A cysteine beside the amino terminus marked the binding site on the target, the SOS response-associated peptidase YedK from Halobacteria. The surrounding surface was built from loops and strands rich in basic residues. Every structure and binding outcome described here was computed, and none was measured.

Target sequence: MCGRYALFAPPDELAERFSVPVPETSPTYNAAPSQHLPIVPDDAEEIRLARWGLTPEWADEERDLINARAETIEEKPSFRDARRCLVPANGFYEWVEADGGKRPYYVTRRDGDPFAMAGLRTRWEPPTKQTGLDSFSGGGPDSEEPAAIETFAVVTTEPNEVVEKLHHRMAVILSREHEREWLSGEPFSLAPAEELRTYPVSTAVNSPGNDSPELVREAADV

Starting sequence of the 66-residue minibinder: VSDDDAEDAFYYIENYIFSQNPDLFESIRRSGRPYRFRYDGRLFEFYVEPDGSYYLKYGDRTYYRQ

Predicted structure:
């Protein structure tokens, strides 16, 4: 499962890495659910900001689904009609049960490059809760409609040999060469496990409000 | 629901709900009353014991954190 990640690569690096224009973004070392974060939509025209917490298009209220299991995305009503995206990241965090409580670990590429997690996205428009009366306001000069929001979830799978030491699930980290295949609807291809490393980090990451480069520093045994 | 569905509901309350409401876990623990939430269209009940252990109920089934 993925519940926290980092995306601190500068916009120019992201634009080069994904070959798309990047809007002004705020780098973060502590990306958390409900935040608006960069995604590469399946149309691949540009990076967009989307809320982490997918809400299906048909939903009558926010569902805020942060992960989707790859094994069932084609069957589950909340995901089967979702579109695809890439979720850029520099790494993600996992908390490991240990003596004395949970210890956060950072999973990242050995080469230090940004990568893409597989994502699902939906454009959700909050329902207009009117009955009958608003049905004839369409002829008026203006009407207040809820703004649609772009939402996303991170796709998860069985862990590789690096992540299995931390957790029984992992974010789908796509092989770079097959990112476009994911966007086009093909099955995903994982980045090889040997391209990844993991290390313990400070418990300062536990607070979603902390956002500093120190969060991705390798910690000693504490 | 399946064990996977329950695990996803646990992850949702742990990573989404509690991140938005940092005092909520302790409030549930102190009150001794379940916290009800919807996940993926299903209504779960979240229980916290005095020792800080917790579990979910859905329908007549109980699920423990793995």
């Amino acid at each position: 499962m993925c519940g926290r990640y980092a995306l601190f690569a500068p916009p120019d690096e992201l634009a080069e890495r994904f070959s798309v224009p990047v809007p002004e973004t705020s780098p973060t070392y502590n990306a958390a659910p409900s935040q608006h974060l960069p995604i590469v939509p399946d149309d691949a025209e540009e990076i967009r900001l989307a809320r982490w917490g997918l809400t299906p298009e048909w939903a009558d209220e926010e569902r805020d689904l942060i992960n989707a299991r790859a094994e069932t995305i084609e069957e589950k009503p909340s995901f089967r009609d979702a579109r695809r995206c890439l979720v850029p990241a520099n790494g993600f965090y996992e908390w490991v049960e240990a003596d004395g409580g949970k210890r956060p670990y950072y999973v990242t590429r050995r080469d230090g490059d940004p990568f893409a997690m597989a994502g699902l996205r939906t454009r959700w428009e909050p329902p207009t809760k009117q009955t009958g009366l608003d049905s004839f306001s369409g002829g008026g000069p203006d009407s207040e409609e809820p703004a649609a929001i772009e939402t996303f979830a991170v796709v998860t799978t069985e862990p590789n040999e690096v992540v299995e030491k931390l957790h029984h699930r992992m974010a789908v980290i796509l092989s770079r060469e097959h990112e476009r295949e994911w966007l086009s609807g093909e099955p995903f291809s994982l980045a090889p496990a040997e391209e990844l490393r993991t290390y313990p980090v400070s418990t300062a990451v536990n607070s979603p409000g902390n956002d500093s480069p120190e969060l991705v520093r390798e910690a000693a045994d504490v | 629901v399946s064990d996977d569905d329950a695990e996803d509901a646990f992850y949702y309350i742990e990573n989404y709900i509690f991140s938005q409401n940092p005092d909520l876990f302790e409030s549930i623990r102190r009150s001794g009353r379940p916290y009800r939430f919807r996940y993926d269209g299903r209504l779960f009940e979240f229980y916290v014991e005095p020792d800080g252990s917790y579990y979910l109920k859905y329908g007549d089934r109980t699920y423990y954190r793995q």

The binder met the site mainly through its first helix, supported by its first strand and the following loop. Each step made replacements in the best design so far, termed the parent.

## Step 1: position 15

Compared with the parent, p.Asn15Tyr produced tighter predicted binding. In the first helix, Asn15 had only grazed target Gly3, Pro33 and Ile66, whereas tyrosine packed against target Gly3 and Trp95. Exchanging a small amide for a less polar surface may have suited this patch. The variant became the parent.

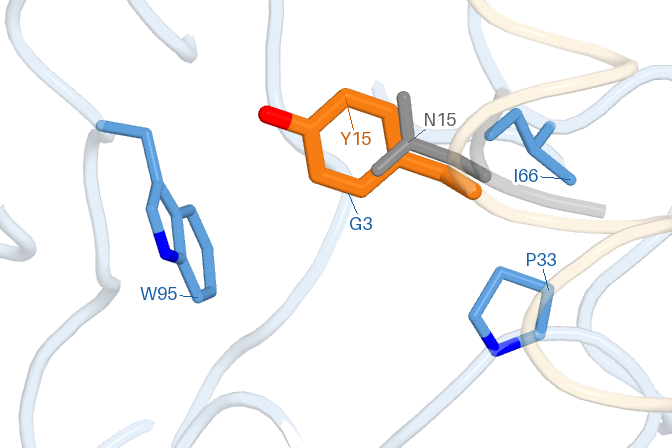
Replacement p.Asn15Tyr beside target Gly3, Pro33, Ile66 and Trp95, with the old side chain gray, the new one orange and target residues blue. Each close-up shows one of several predicted models, with close polar atoms joined by dashes; the text goes by what most predictions agree on, which may be fewer bonds.

## Step 2: positions 7 and 40

According to the model, p.Glu7Gly/p.Asp40Leu probably impaired recognition severely, leaving no reliable pose. Helix residue Glu7 had paired with target Arg69 and hydrogen-bonded to target His168. Loop residue Asp40 had done likewise with target Arg63 and Ser78. Neither new residue could supply these polar bonds, and the variant was dropped.

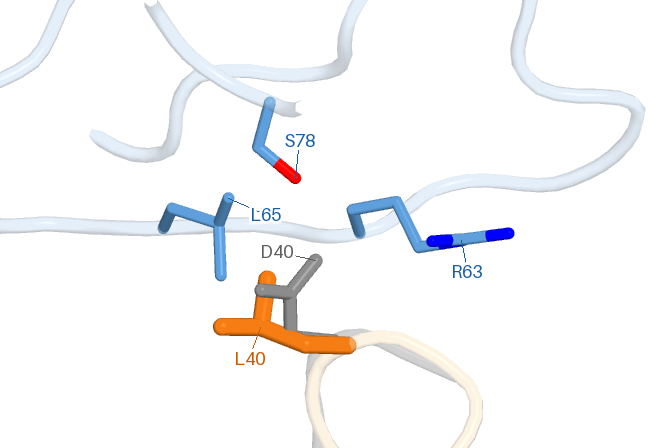
Replacement p.Asp40Leu, laid onto the parent's pose, near target Arg63, Leu65 and Ser78.

## Step 3: positions 15, 20, 38 and 40

With p.Tyr15Leu/p.Gln20Leu/p.Arg38Asn/p.Asp40Glu, predicted binding fell sharply against the parent, which was retained. No dependable pose emerged. Leucine could not reproduce the hydrogen bond from binder Gln20 to target Ser34, and glutamate lengthened the closely engaged side chain at 40. The effects of the individual replacements could not be separated.

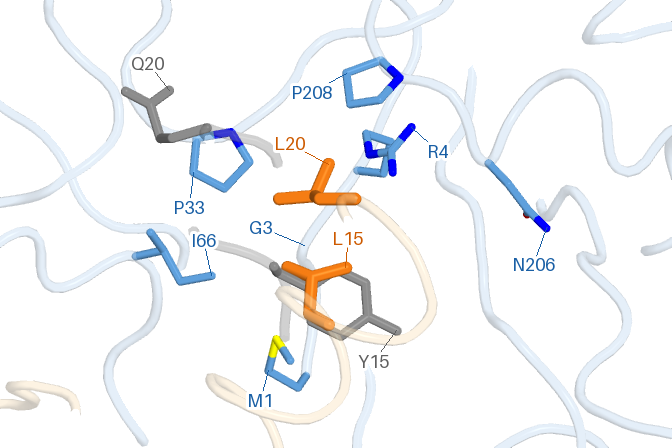
Replacements p.Tyr15Leu and p.Gln20Leu with target residues including Gly3, Pro33, Ile66 and Pro208.

## Step 4: positions 7 and 16

Variant p.Glu7Val/p.Tyr16Arg was predicted to be strongly affinity-lowering and was discarded. The model could not place it with confidence. Valine removed the acid facing target Arg69. Arginine displaced a helix tyrosine that had packed on target Pro33, Ser34 and Asp64 and hydrogen-bonded to Asp64. Either loss could have been responsible.

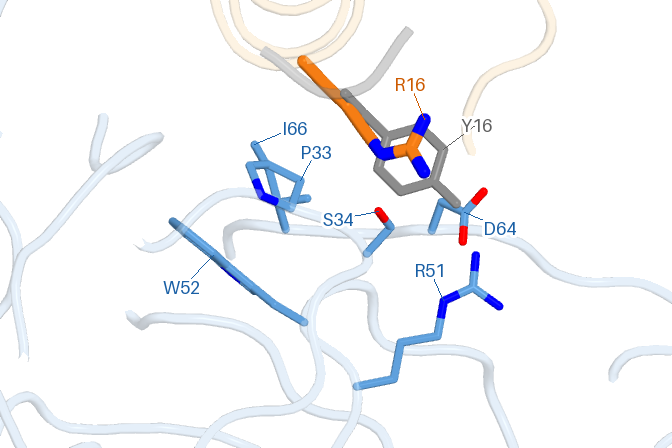
Replacement p.Tyr16Arg among target residues including Pro33, Ser34, Arg51 and Asp64.

## Step 5: positions 4, 5, 12 and 19

Relative to the parent, p.Asp4Tyr/p.Asp5Glu/p.Tyr12Lys/p.Ser19Glu gave much looser predicted binding and no trustworthy pose. Binder Asp4 and Asp5 had formed salt bridges with target Arg69 and Lys76, respectively, and binder Tyr12 had rested on target Asp64. Losing the acid at 4 or the ring at 12 was a plausible cause, though neither was isolated. The parent stood.

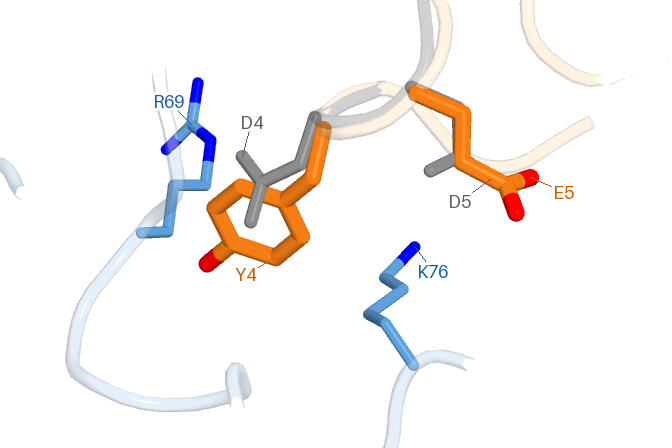
Replacements p.Asp4Tyr and p.Asp5Glu, laid onto the parent's pose, near target Arg69 and Lys76.

## Step 6: positions 7 and 65

In the model, p.Glu7Asp/p.Arg65Lys probably enhanced recognition of the target. The shorter Asp7 kept the bonds to target Arg69 and His168 and also packed on the histidine. Binder Lys65, like the arginine before it, lay near the like-charged target Lys102. Elsewhere, binder Asp8 packed on Arg69 and binder Glu14 gained a salt bridge with Lys102, suggesting a closer fit of the helix. Both replacements were carried forward.

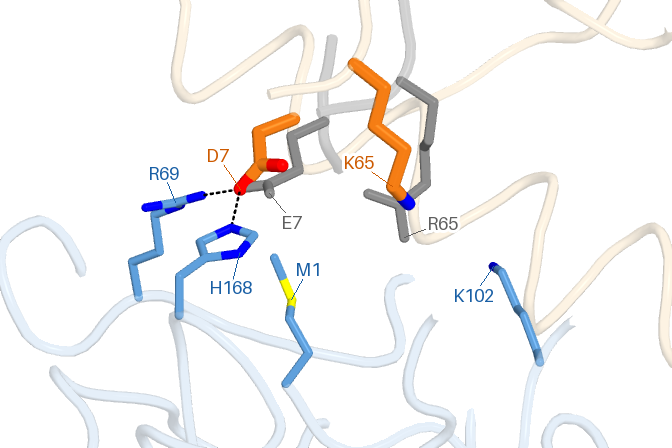
Replacements p.Glu7Asp and p.Arg65Lys with target Met1, Arg69, Lys102 and His168.

## Step 7: position 40

Predicted binding dropped far below the parent's with p.Asp40Phe, which was rejected. This replacement alone abolished any credible pose. The aspartate had packed on target Leu65 while bonding to target Arg63 and Ser78. A bulky, uncharged ring apparently could not substitute, consistent with the earlier variants at this position.

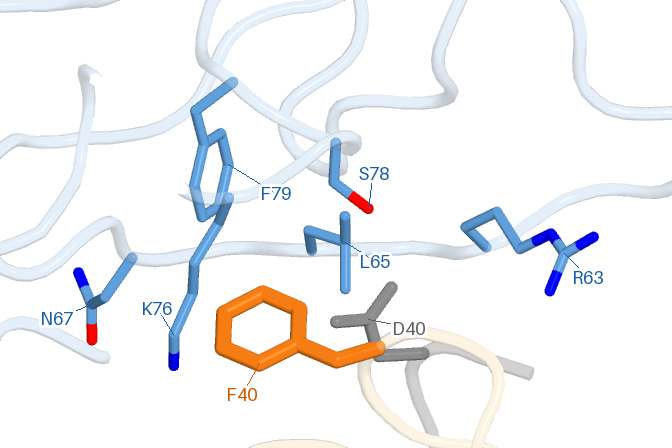
Replacement p.Asp40Phe among target residues including Arg63, Leu65 and Ser78.

## Step 8: position 27

Variant p.Ser27Ala was classed as affinity-preserving in the prediction. Neither residue, in the binder's second helix, made steady contact with the target, which probably explained the similar result. The parent kept its serine.

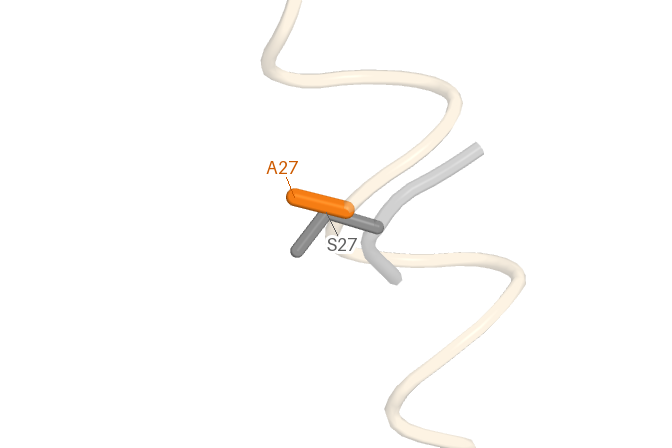
Replacement p.Ser27Ala, with no target residue close enough to be drawn.

## Step 9: positions 8 and 16

Against the parent, p.Asp8Leu/p.Tyr16Arg yielded far weaker predicted binding and was set aside. No convincing pose was found. Leucine could not maintain the salt bridge from binder Asp8 to target Arg69, and the Tyr16 ring was again removed from target Pro33 and Asp64. As in step 4, the arginine's effect was confounded with the loss of an acid.

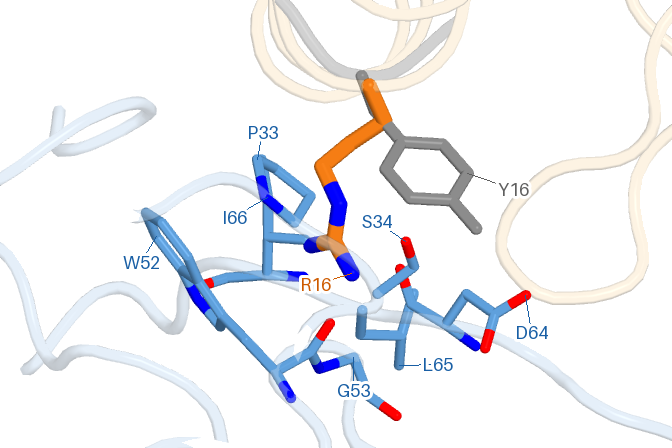
Replacement p.Tyr16Arg, laid onto the parent's pose, near target residues including Pro33, Ser34 and Asp64.

## Step 10: position 8

The model indicated that p.Asp8Met probably weakened recognition greatly. Methionine packed on target Met1, Asn67 and Arg69, but the salt bridge to Arg69 disappeared, as did that of neighboring binder Asp7. Neither the extra packing nor a new pairing of binder Arg38 with target Glu61 compensated. Charge therefore seemed to matter more than bulk here, and Asp8 was kept.

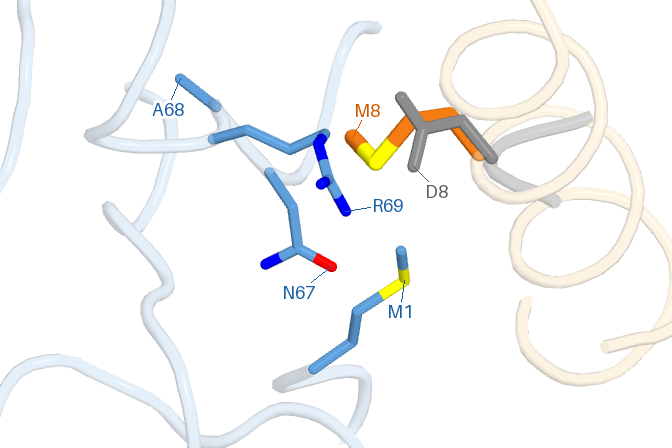
Replacement p.Asp8Met beside target Met1, Asn67, Ala68 and Arg69.

## Step 11: position 42

With p.Arg42Tyr, predicted binding rose above the parent's. Neither side chain, in the binder's second strand, touched the target consistently, so the contacts did not explain the gain. The variant became the parent.

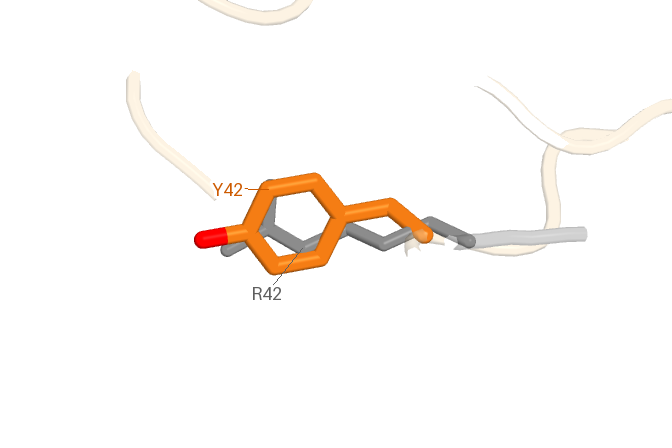
Replacement p.Arg42Tyr, with no target residue near enough to be shown.

## Step 12: positions 12 and 41

Variant p.Tyr12Asp/p.Gly41Gln was computed to be affinity-lowering and was not adopted. Binder Tyr12 had packed on target Asp64 and hydrogen-bonded to the backbone of target Arg63. Aspartate scarcely reached Asp64 and shared its charge. Loop position 41 only brushed Arg63 before and after, making position 12 the likelier cause, although it was not tested alone.

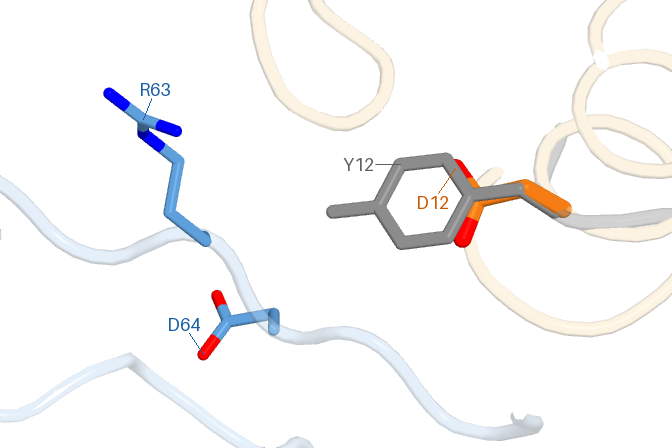
Replacement p.Tyr12Asp beside target Arg63 and Asp64.

## Step 13: positions 4 and 7

Compared with the parent, p.Asp4Asn/p.Asp7Thr produced much looser predicted binding. Binder Asn4 still packed on target Arg69 and binder Thr7 grazed it, but their salt bridges were gone, along with the contacts to target His168. Binder Tyr11 also lost its hold on target Cys2 and Gly3. Neutralizing these acids appeared to loosen the helix beyond the replaced positions, and the parent was retained.

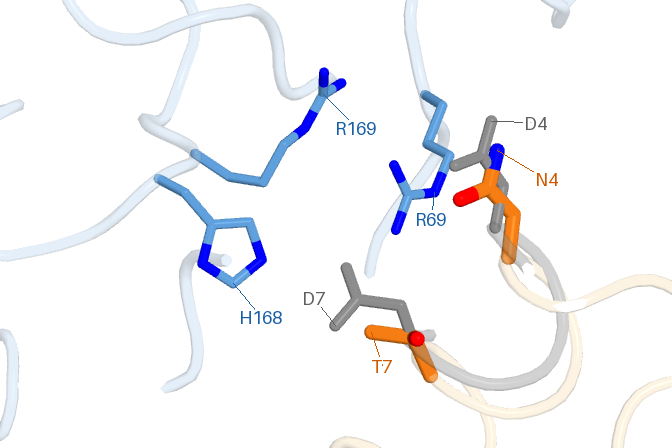
Replacements p.Asp4Asn and p.Asp7Thr near target Arg69, His168 and Arg169.

## Step 14: positions 15, 19, 38 and 66

By the model's estimate, p.Tyr15Ala/p.Ser19Ala/p.Arg38Lys/p.Gln66Arg probably improved recognition, and all four were carried forward. Lys38, in the first strand, formed a salt bridge with target Glu61, which the parent's arginine had only skimmed. Binder Arg66 packed on target His168 as glutamine had, and both alanines touched the target lightly. The new bridge may have helped, but no replacement could be credited alone. The packing of Tyr15 and the backbone hydrogen bond made by binder Tyr12 were lost and appeared dispensable in this combination.

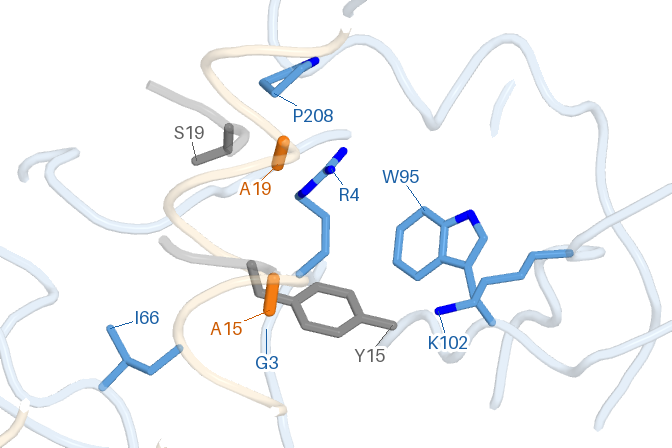
Replacements p.Tyr15Ala and p.Ser19Ala with target residues including Gly3, Arg4, Trp95 and Pro208.

## Step 15: positions 8, 11, 16 and 66

With p.Asp8Asn/p.Tyr11Phe/p.Tyr16Trp/p.Arg66Thr, predicted binding declined steeply and the pose shifted. Binder Asn8 lacked the salt bridge to target Arg69, and binder Phe11 lacked the hydroxyl that had bonded to target Glu94 and the Gly3 backbone. Binder Trp16 made no stable contact where tyrosine had bonded to target Arg51 and Asp64, and binder Thr66 left target His168. Binder Asp5 and Asp7 also lost their salt bridges. Similar shapes seemingly could not stand in for the polar groups, and the variant was discarded.

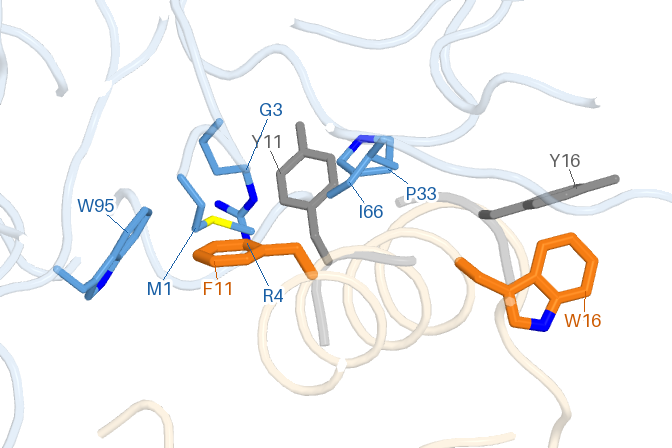
Replacements p.Tyr11Phe and p.Tyr16Trp, with the parent laid onto the new pose, near target residues including Met1, Gly3, Pro33 and Trp95.

## Step 16: positions 12, 20, 38 and 66

Variant p.Tyr12His/p.Gln20Asn/p.Lys38Gly/p.Arg66Trp was predicted to lower affinity markedly and gave no reliable pose. The original side chains had contacted target Asp64, Ser34, Glu61 and His168, respectively. Glycine could not form the Glu61 salt bridge, and asparagine may have been too short to reach Ser34, but the cause remained unresolved. The parent stood.

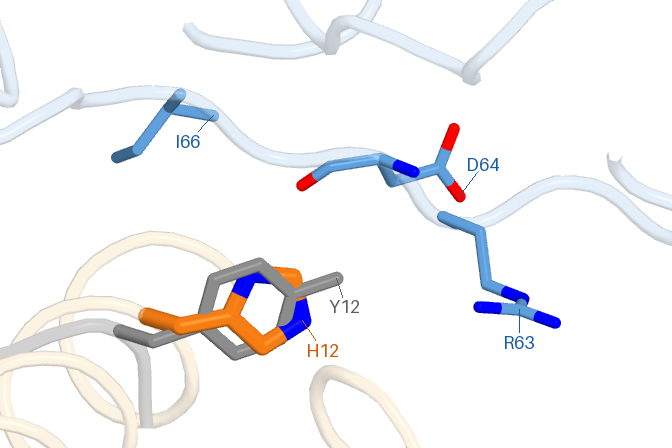
Replacement p.Tyr12His beside target Arg63, Asp64 and Ile66.

## Final design and preferences of the site

The best design came from step 14. It had a confidently modelled interface and far better predicted binding than the start, from which it differed by p.Glu7Asp/p.Asn15Ala/p.Ser19Ala/p.Arg38Lys/p.Arg42Tyr/p.Arg65Lys/p.Gln66Arg.

Final sequence: VSDDDADDAFYYIEAYIFAQNPDLFESIRRSGRPYRFKYDGYLFEFYVEPDGSYYLKYGDRTYYKR

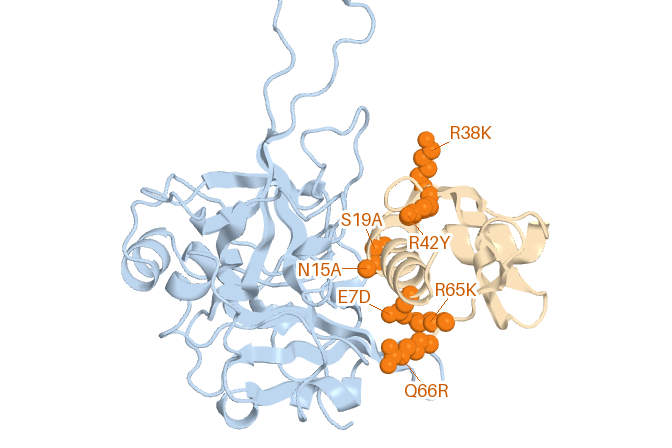
The final complex, with the target pale blue, the binder pale orange and side chains differing from the start as orange spheres.

The predictions favored an acidic first helix, with binder Asp4, Asp7 and Asp8 gathered around target Arg69, and binder Asp5 and Glu14 paired with target Lys76 and Lys102. They also favored a short acid at binder position 40, between target Arg63 and Ser78. Single replacements supported Asp8 and Asp40 most directly.

On the evidence of combined replacements, the predictions preferred tyrosines at binder positions 11, 12 and 16, packed against the target's amino terminus and around its Pro33 and Asp64. Binder Gln20 and Lys38 added polar contacts with target Ser34 and Glu61, while positions 15 and 19 tolerated alanine. The main changes to avoid were neutralizing the acids facing Arg69, putting a hydrophobic residue at 40, and trading the hydrogen-bonding tyrosines for charged side chains or other rings.